Designing a minibinder against an LTXXQ motif family protein

The target is an LTXXQ motif family protein from Hyphomicrobiales, possibly a single domain of it.

Target sequence: MLDRIDGRLAFLKTELKITDEQTPSWDELAGVIRSMAESHNALMQGMLKEFEDGEFLKKPLPKRLAYQKTHLEARLEQVKAVSAAVEKLYAKLSDEQKQAADEIVLPMMGMGMGRSGGSGPRIMFR

Starting binder sequence: MSEEEAYEEFKRKLKSSKNKKLARIIKAFYDEFMFNFGGDPFDPEEFREVLIKFLRKAIELLEQ

A model of the two together, with the target as the first chain:
Amino acid sequence: MLDRIDGRLAFLKTELKITDEQTPSWDELAGVIRSMAESHNALMQGMLKEFEDGEFLKKPLPKRLAYQKTHLEARLEQVKAVSAAVEKLYAKLSDEQKQAADEIVLPMMGMGMGRSGGSGPRIMFR
Amino acid sequence: MSEEEAYEEFKRKLKSSKNKKLARIIKAFYDEFMFNFGGDPFDPEEFREVLIKFLRKAIELLEQ
């Protein structure tokens, strides 16, 4: 996880042409994104382990809904943290950098509430 | 086995499983997993590895 996220963050830093003056704000954003990626991966690995261990057969509907509620609440707090860090960085960007930023997708996009119902790229997995 | 190969086998096992109750439960859990994690992942390669493990376990359970 972290090796791939760090590579993506380094690529985005270069693409945005982050200056030395802007680097402290960039590093703050990158740190928030790494923390989110670590938490998201832990949840993903935990759900896989529950499936592998057979615990999924023991979860009644209310507990599955409680898990989803907890997951959504965690994602909301993560988006709030990223939004705050982005606002700080974005305010320091030049107009050209803002245009570039508006066209990129941050790794926090993997916070995705992706619809697994088979639309778009996910159809390939059905 | 690739992600695509695992998914196609998973689909076949879901349809062919004689234990339809278990198949529905596994499908529901798969759908919840994809809802939570299947979007634009932080690390697409790590997500793919986890998904393959999930699919392989699901295939194993559906073969029992």
């Amino acid at each position: 996880m972290l090796d791939r996220i760090d590579g993506r963050l380094a690529f985005l830093k270069t693409e945005l042409k982050i200056t030395d003056e802007q680097t402290p704000s960039w590093d703050e954003l990158a740190g928030v994104i790494r923390s989110m990626a670590e938490s998201h991966n832990a949840l993903m690995q935990g759900m896989l382990k529950e499936f592998e261990d057979g615990e999924f057969l023991k979860k009644p509907l209310p507990k599955r809904l409680a898990y989803q509620k907890t997951h959504l609440e965690a994602r909301l707090e993560q988006v709030k943290a990223v939004s705050a860090a982005v606002e700080k960085l974005y305010a320091k960007l030049s107009d050209e950098q803002k245009q570039a930023a508006d066209e990129i997708v941050l790794p926090m996009m993997g916070m995705g509430m992706g619809r697994s119902g088979g639309s778009g790229p996910r159809i390939m997995f059905r | 086995m690739s992600e695509e190969e695992a998914y196609e086998e998973f689909k076949r096992k879901l349809k062919s499983s004689k234990n339809k109750k278990l198949a529905r439960i596994i499908k529901a859990f798969y759908d919840e997993f994809m809802f939570n994690f299947g979007g634009d992942p932080f690390d697409p390669e790590e997500f793919r590895e986890v998904l393959i493990k999930f699919l392989r376990k699901a295939i194993e359970l559906l073969e029992q």

All structures and binding effects here are computed predictions that only experiments could confirm.

Problem: What does p.Lys11Leu + p.Asp43Glu do to the starting binder?

Solution: Computed binding is about the same, so the starting design remains the baseline. Position 11, in helix 1, has no steady target contact either way. In the loop, Asp43 rests on target Met1, whereas the longer Glu43 reaches Arg4 and Ile5, hydrogen-bonding to the latter's backbone. Binder Phe42 loses target Met111, so gains and losses may cancel.

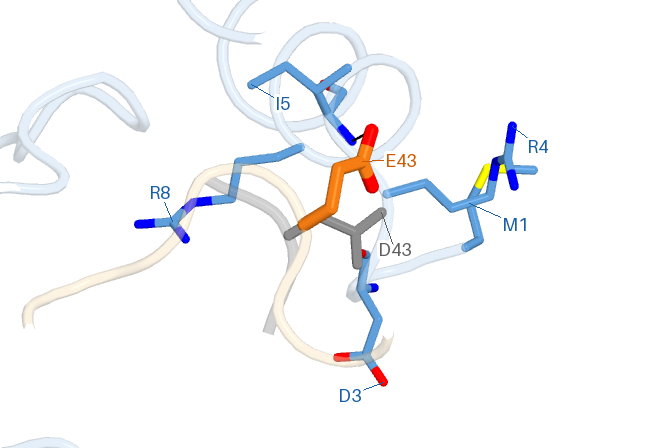
Binder p.Asp43Glu near target Met1, Arg4 and Ile5, with the old side chain gray, the new one orange and target residues blue. Dashes in these pictures mark polar contacts in a single prediction; the description keeps to bonds found in a majority of the models.

Problem: How does p.Phe42Pro, in the same loop, fare?

Solution: Computed binding goes up, and this variant becomes the baseline. Phe42 spreads across target Ile5, Met36, Ala37, His40, Pro107, Met108 and Met111, with a backbone hydrogen bond to Arg8. Proline keeps only Ala37, His40 and Met108, and binder Asp43 loses Met1. However, binder Phe37 gains a backbone hydrogen bond to target His40, and binder Pro44 meets Arg4. Proline restricts the backbone, and may hold the loop in a shape that fits better.

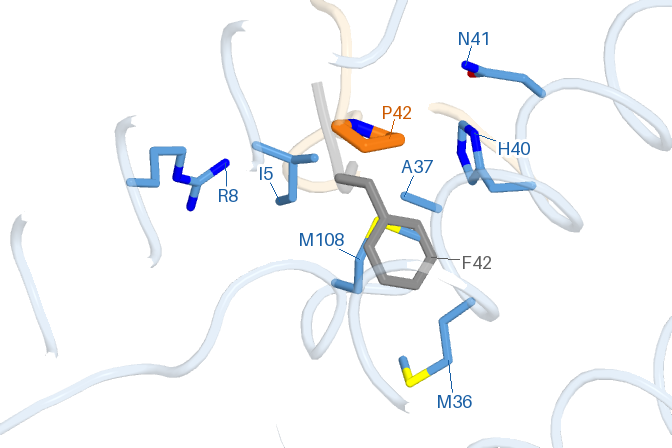
Binder p.Phe42Pro with target Ala37, His40 and Met108.

Problem: What follows from p.Ile25Arg + p.Glu46Leu, in helices 2 and 3?

Solution: The pair is superior by the score and is carried forward. Ile25 lies against target Phe56. Arg25 instead hydrogen-bonds to the backbone of Phe56 and Lys59 and touches Leu57, despite the like charge of target Arg64 nearby. Leu46 replaces glutamate's hydrogen bonds to target Asn41 and Gln45 with nonpolar contact along Asn41, Met44 and Gln45. Binder Pro42 also reaches target Ile5. Either change could be responsible.

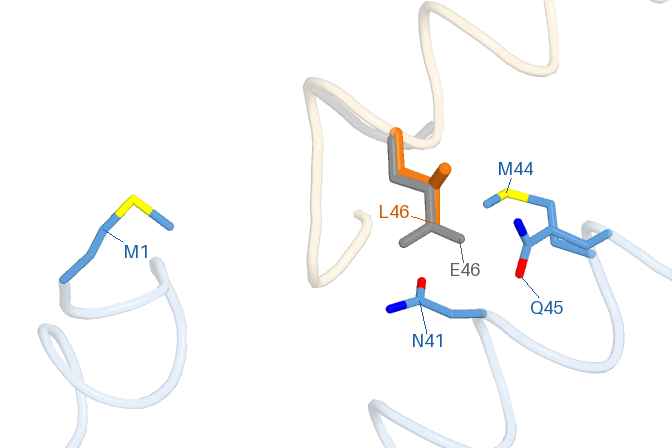
Binder p.Glu46Leu with target Asn41, Met44 and Gln45.

Problem: What happens with p.Ala28Glu, in helix 2?

Solution: Computed binding rises, giving a new baseline. Ala28 has no lasting contact, but Glu28 lies against target Arg64 and forms a salt bridge with it. Binder Arg25 now touches Arg64 too, and binder Asn36 hydrogen-bonds to target His71. The negative charge plausibly eases the closeness of the two arginines.

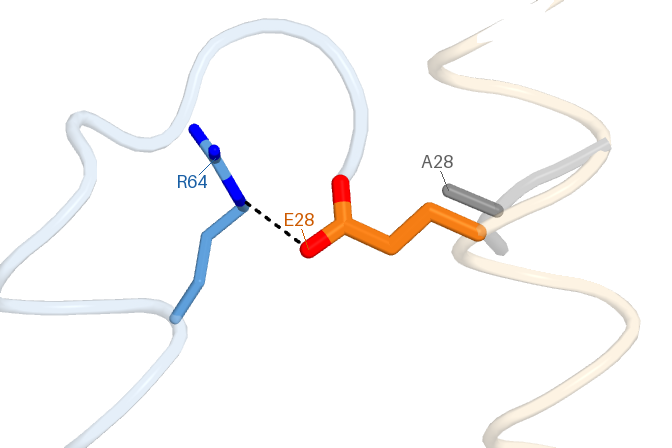
Binder p.Ala28Glu with target Arg64.

Problem: How does p.Ala58Leu, in helix 3, compare?

Solution: It is inferior by the score and is dropped. Both side chains touch target Phe51, but with leucine the binder shifts. Binder Phe29 and Leu61 gain target Leu57, while Arg25 loses its hydrogen bond to Phe56, Ile26 loses Phe51 and Phe29 loses Met47. The space probably suits a small residue.

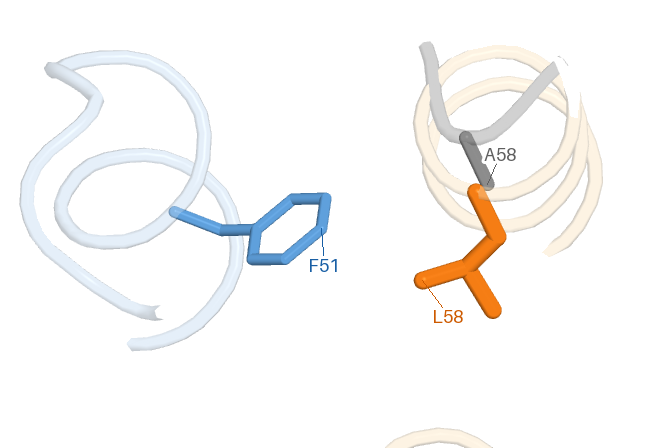
Binder p.Ala58Leu with target Phe51.

Problem: What is the effect of p.Phe37Met, in helix 2?

Solution: Computed binding holds level, and the baseline stands. Methionine keeps the backbone hydrogen bond to target His40 and the packing against His40, Leu43 and Met44, but lacks the ring's contacts with Met47 and His71. The binder moves, its Asn36 losing the bond to His71 and its Phe29 gaining target Glu50 and Tyr67, which may compensate.

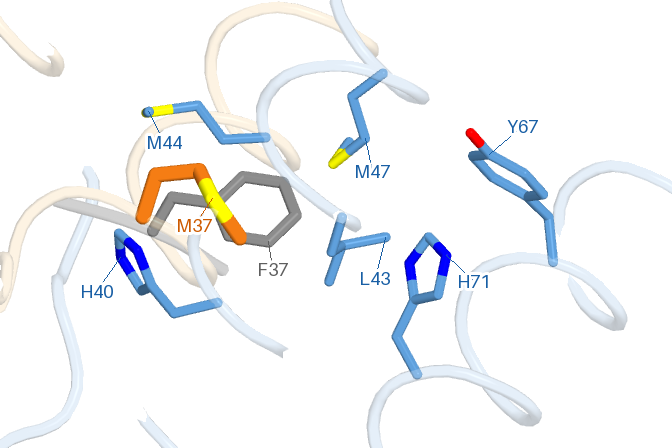
Binder p.Phe37Met with target His40, Leu43, Met44, Met47 and His71.

Problem: And p.Phe37Leu?

Solution: The score again shows no clear difference, so Phe37 stays. Leucine keeps and loses the same contacts as methionine. As the binder shifts, its helix 1 meets target Gly120 and Pro121, and its Leu46 leaves Asn41. This site seems to accept hydrophobic side chains with or without a ring.

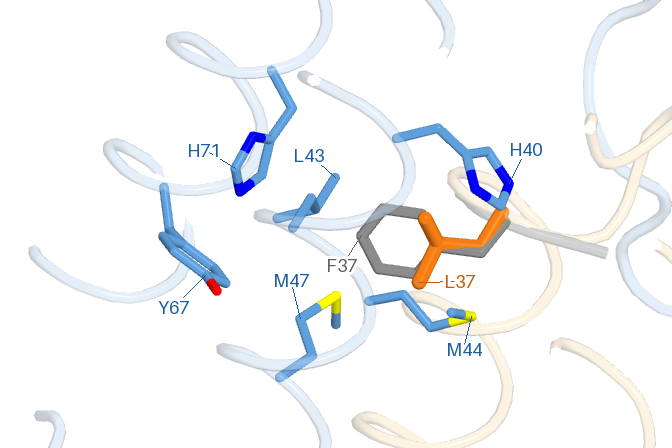
Binder p.Phe37Leu with target His40, Leu43, Met44, Met47 and His71.

Problem: What does p.Gly39Lys do in the loop?

Solution: Computed binding is essentially unchanged, as is the baseline. Gly39 makes a backbone-to-backbone hydrogen bond with target Gly114, whereas lysine lies against Gly110 and Gly112. This glycine-rich target loop may be flexible enough for either arrangement.

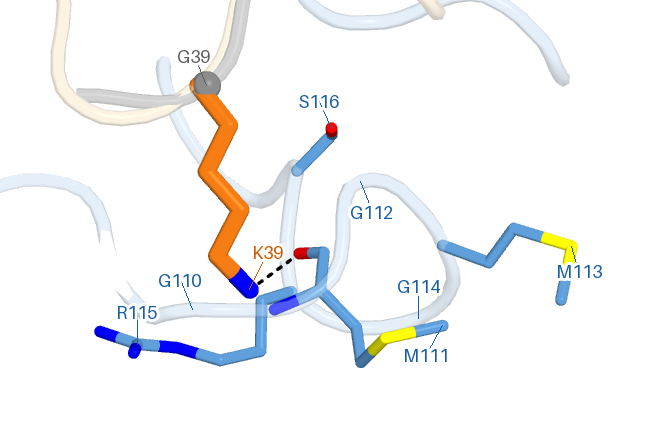
Binder p.Gly39Lys with target Gly110, Gly112 and Gly114.

Problem: How does p.Glu28Ala + p.Pro41Gly turn out?

Solution: Computed binding goes down, and neither change is kept. Ala28 gives up the salt bridge to target Arg64, undoing an earlier gain. Position 41 only grazes the target either way, but binder Phe37 loses its hydrogen bond to target His40, Asp40 its salt bridge to Arg8, and Pro44 its contact with Arg4. Glycine may loosen the loop, though its share of the decline is unknown.

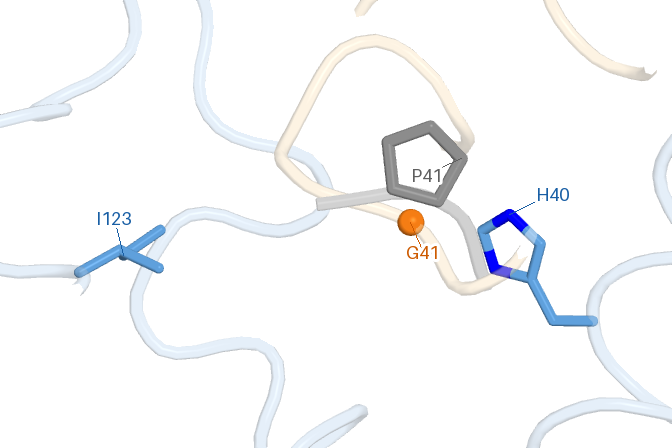
Binder p.Pro41Gly with target His40 and Ile123.

Problem: What comes of p.Glu3Ala, in helix 1?

Solution: The variant ties with the baseline, which stays. Neither residue holds a steady target contact. Binder Tyr7 picks up target Gly120 and Pro121, with no evident benefit.

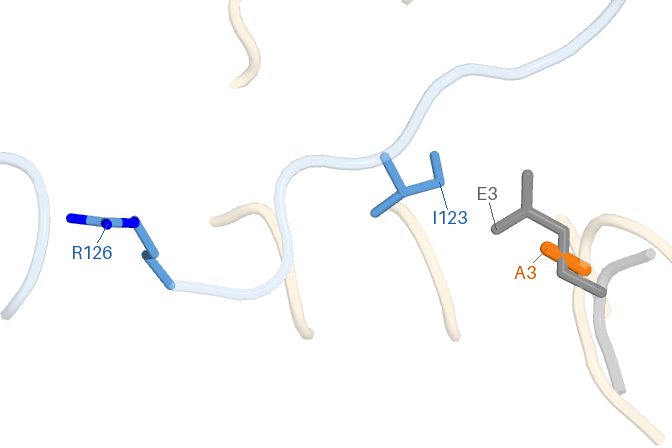
Binder p.Glu3Ala with target Ile123 and Arg126.

Problem: How does p.Phe29Trp + p.Lys53Leu, in helices 2 and 3, compare?

Solution: Computed binding stays about level, and the pair is not adopted. Tryptophan keeps phenylalanine's contacts with target Met47, Phe51 and Phe56, adds Lys59 and Tyr67, and hydrogen-bonds to the Met47 backbone. Leu53 touches target Leu48, as lysine does. The binder shifts, and the added contacts bring no net predicted gain.

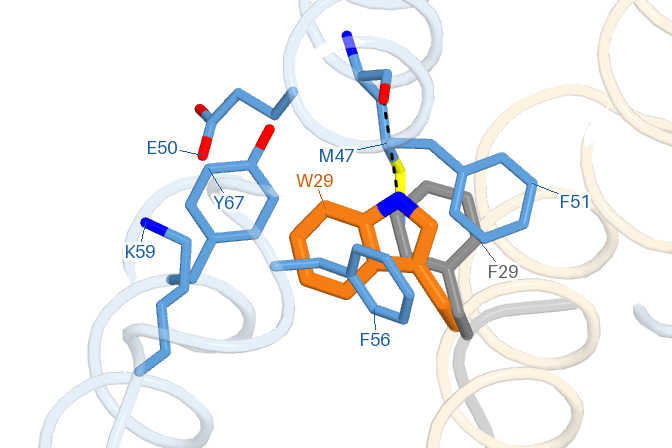
Binder p.Phe29Trp with target Met47, Phe51, Phe56, Lys59 and Tyr67.

Problem: What happens with p.Lys57Ser, in helix 3?

Solution: Computed binding falls sharply, so Lys57 stays. Lysine lies along target Phe51 and Glu52, while serine offers only a hydrogen bond to the Phe51 backbone. The binder shifts: its Gly38 and Gly39 bond to the backbone of target Gly110, but its Arg25 loses the Phe56 hydrogen bond and the Arg64 contact, and its Ile26 leaves Phe51. Lysine's long carbon chain probably helps seat this end of the interface.

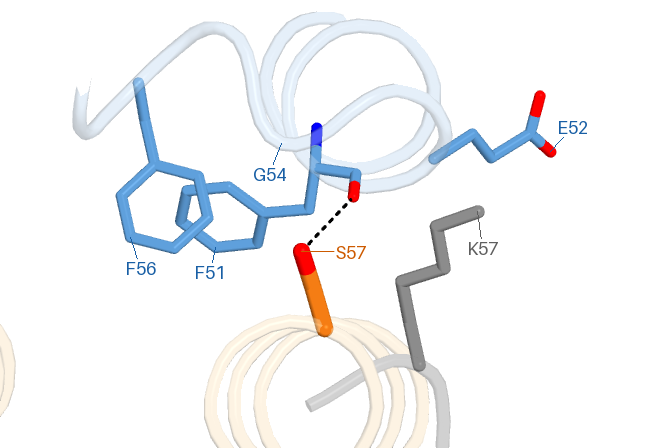
Binder p.Lys57Ser with target Phe51 and Glu52.

Problem: What does p.Arg25Gln + p.Phe54Trp do across helices 2 and 3?

Solution: The pair is inferior by the score and is set aside. Gln25 merely brushes target Phe56 and Leu57, without arginine's hydrogen bond, and binder Glu28 loses its salt bridge to Arg64. Trp54 keeps target Phe51 and adds Leu48. The lost polar contacts could explain the decline, but so could tryptophan's bulk.

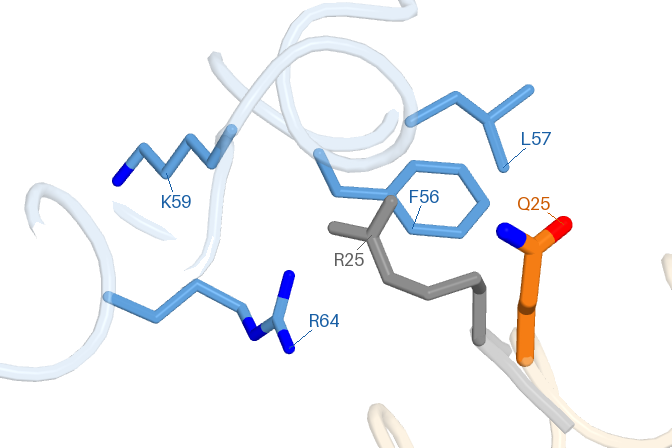
Binder p.Arg25Gln with target Phe56, Leu57 and Arg64.

Problem: How does p.Asp43Pro fare in the loop?

Solution: Computed binding drops, and the baseline is retained. Asp43 scarcely reaches target Met1 and Asn41, while proline settles on Met1. Yet binder Pro42 loses target Ala37 and His40, and binder Phe37 loses its hydrogen bond to His40. Since glutamate was tolerated here earlier, proline's backbone constraint is the likely cause.

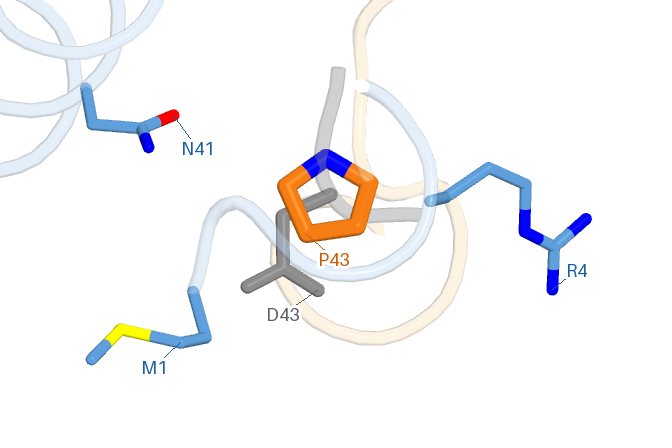
Binder p.Asp43Pro with target Met1, Arg4 and Asn41.

Problem: What about p.Gly39Ile, also in the loop?

Solution: The score hardly moves, and Gly39 stays. Isoleucine loses the backbone bond to target Gly114 and only skims Gly110, Met111 and Gly112. As with lysine, that bond appears dispensable.

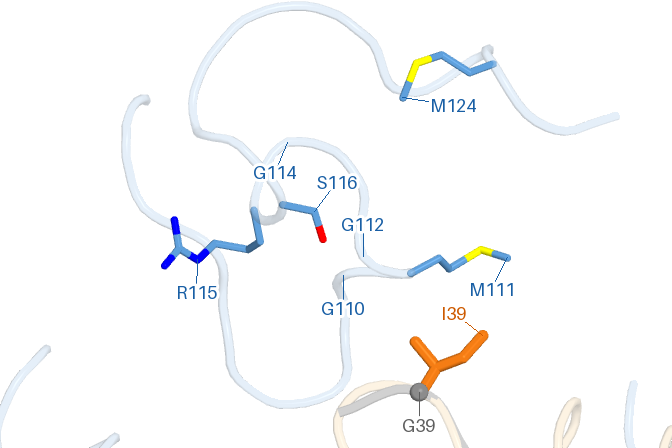
Binder p.Gly39Ile with target Gly110, Met111, Gly112 and Gly114.

Problem: What is the effect of p.Arg48Phe, in helix 3?

Solution: Computed binding is much the same, so the change is left out. Arg48 has no stable target contact, and phenylalanine only grazes target Pro121, probably burying too little surface to matter.

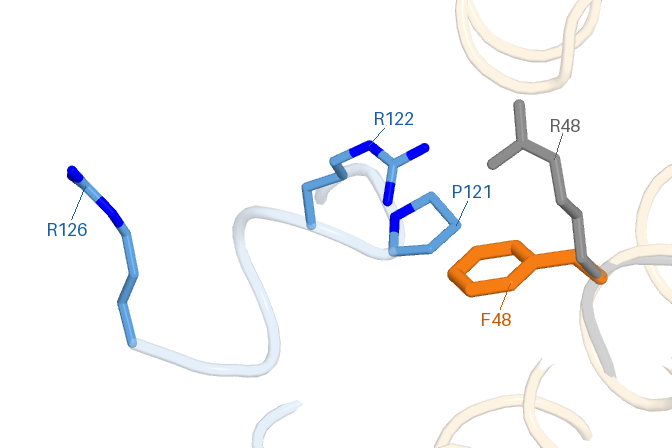
Binder p.Arg48Phe with target Pro121, Arg122 and Arg126.

Problem: How does p.Phe35Tyr, in helix 2, compare?

Solution: It is level with the baseline by the score and is not kept. Both rings rest on target Met113. Tyrosine adds Gly112, and binder Tyr7 meets target Gly120 and Pro121, but these loop contacts seem to add little.

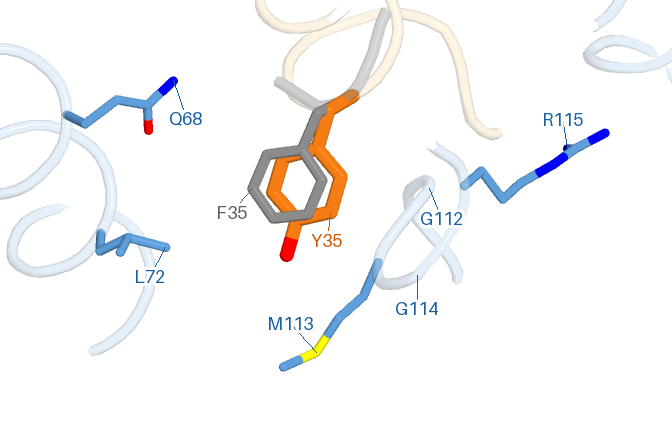
Binder p.Phe35Tyr with target Gly112 and Met113.

The best design carries p.Ile25Arg + p.Ala28Glu + p.Phe42Pro + p.Glu46Leu. Its computed binding is far above that of the start, and its interface is predicted with confidence.

Final binder sequence: MSEEEAYEEFKRKLKSSKNKKLARRIKEFYDEFMFNFGGDPPDPELFREVLIKFLRKAIELLEQ

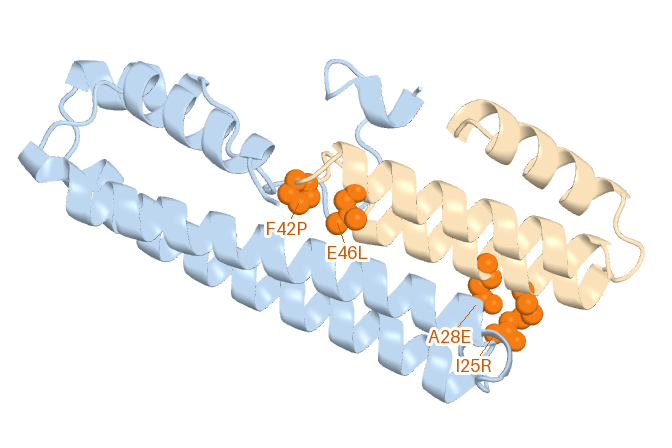
The final complex, with the target pale blue, the binder pale orange and side chains that differ from the start as orange spheres.

The predictions favor hydrophobic cover for target Met44, Met47, Leu48 and Phe51, supplied by binder Ile26, Phe29, Phe33, Phe37, Phe47, Val50, Phe54 and Leu61. Position 37 also accepts methionine or leucine. Beside target Phe51, they prefer a long side chain at binder position 57, such as lysine, and a small one at 58.

Around that core, they favor binder Glu28 opposite target Arg64, and Pro42 against target Ala37, His40 and Met108. Binder Arg25, bonding to the target Phe56 backbone, and Leu46, on target Met44, are favored as a pair.

The models argue against serine at binder position 57, leucine at 58, proline at 43, and the combinations Ala28 with Gly41 and Gln25 with Trp54. Extra contacts with the target's glycine-rich tail bring no predicted gain.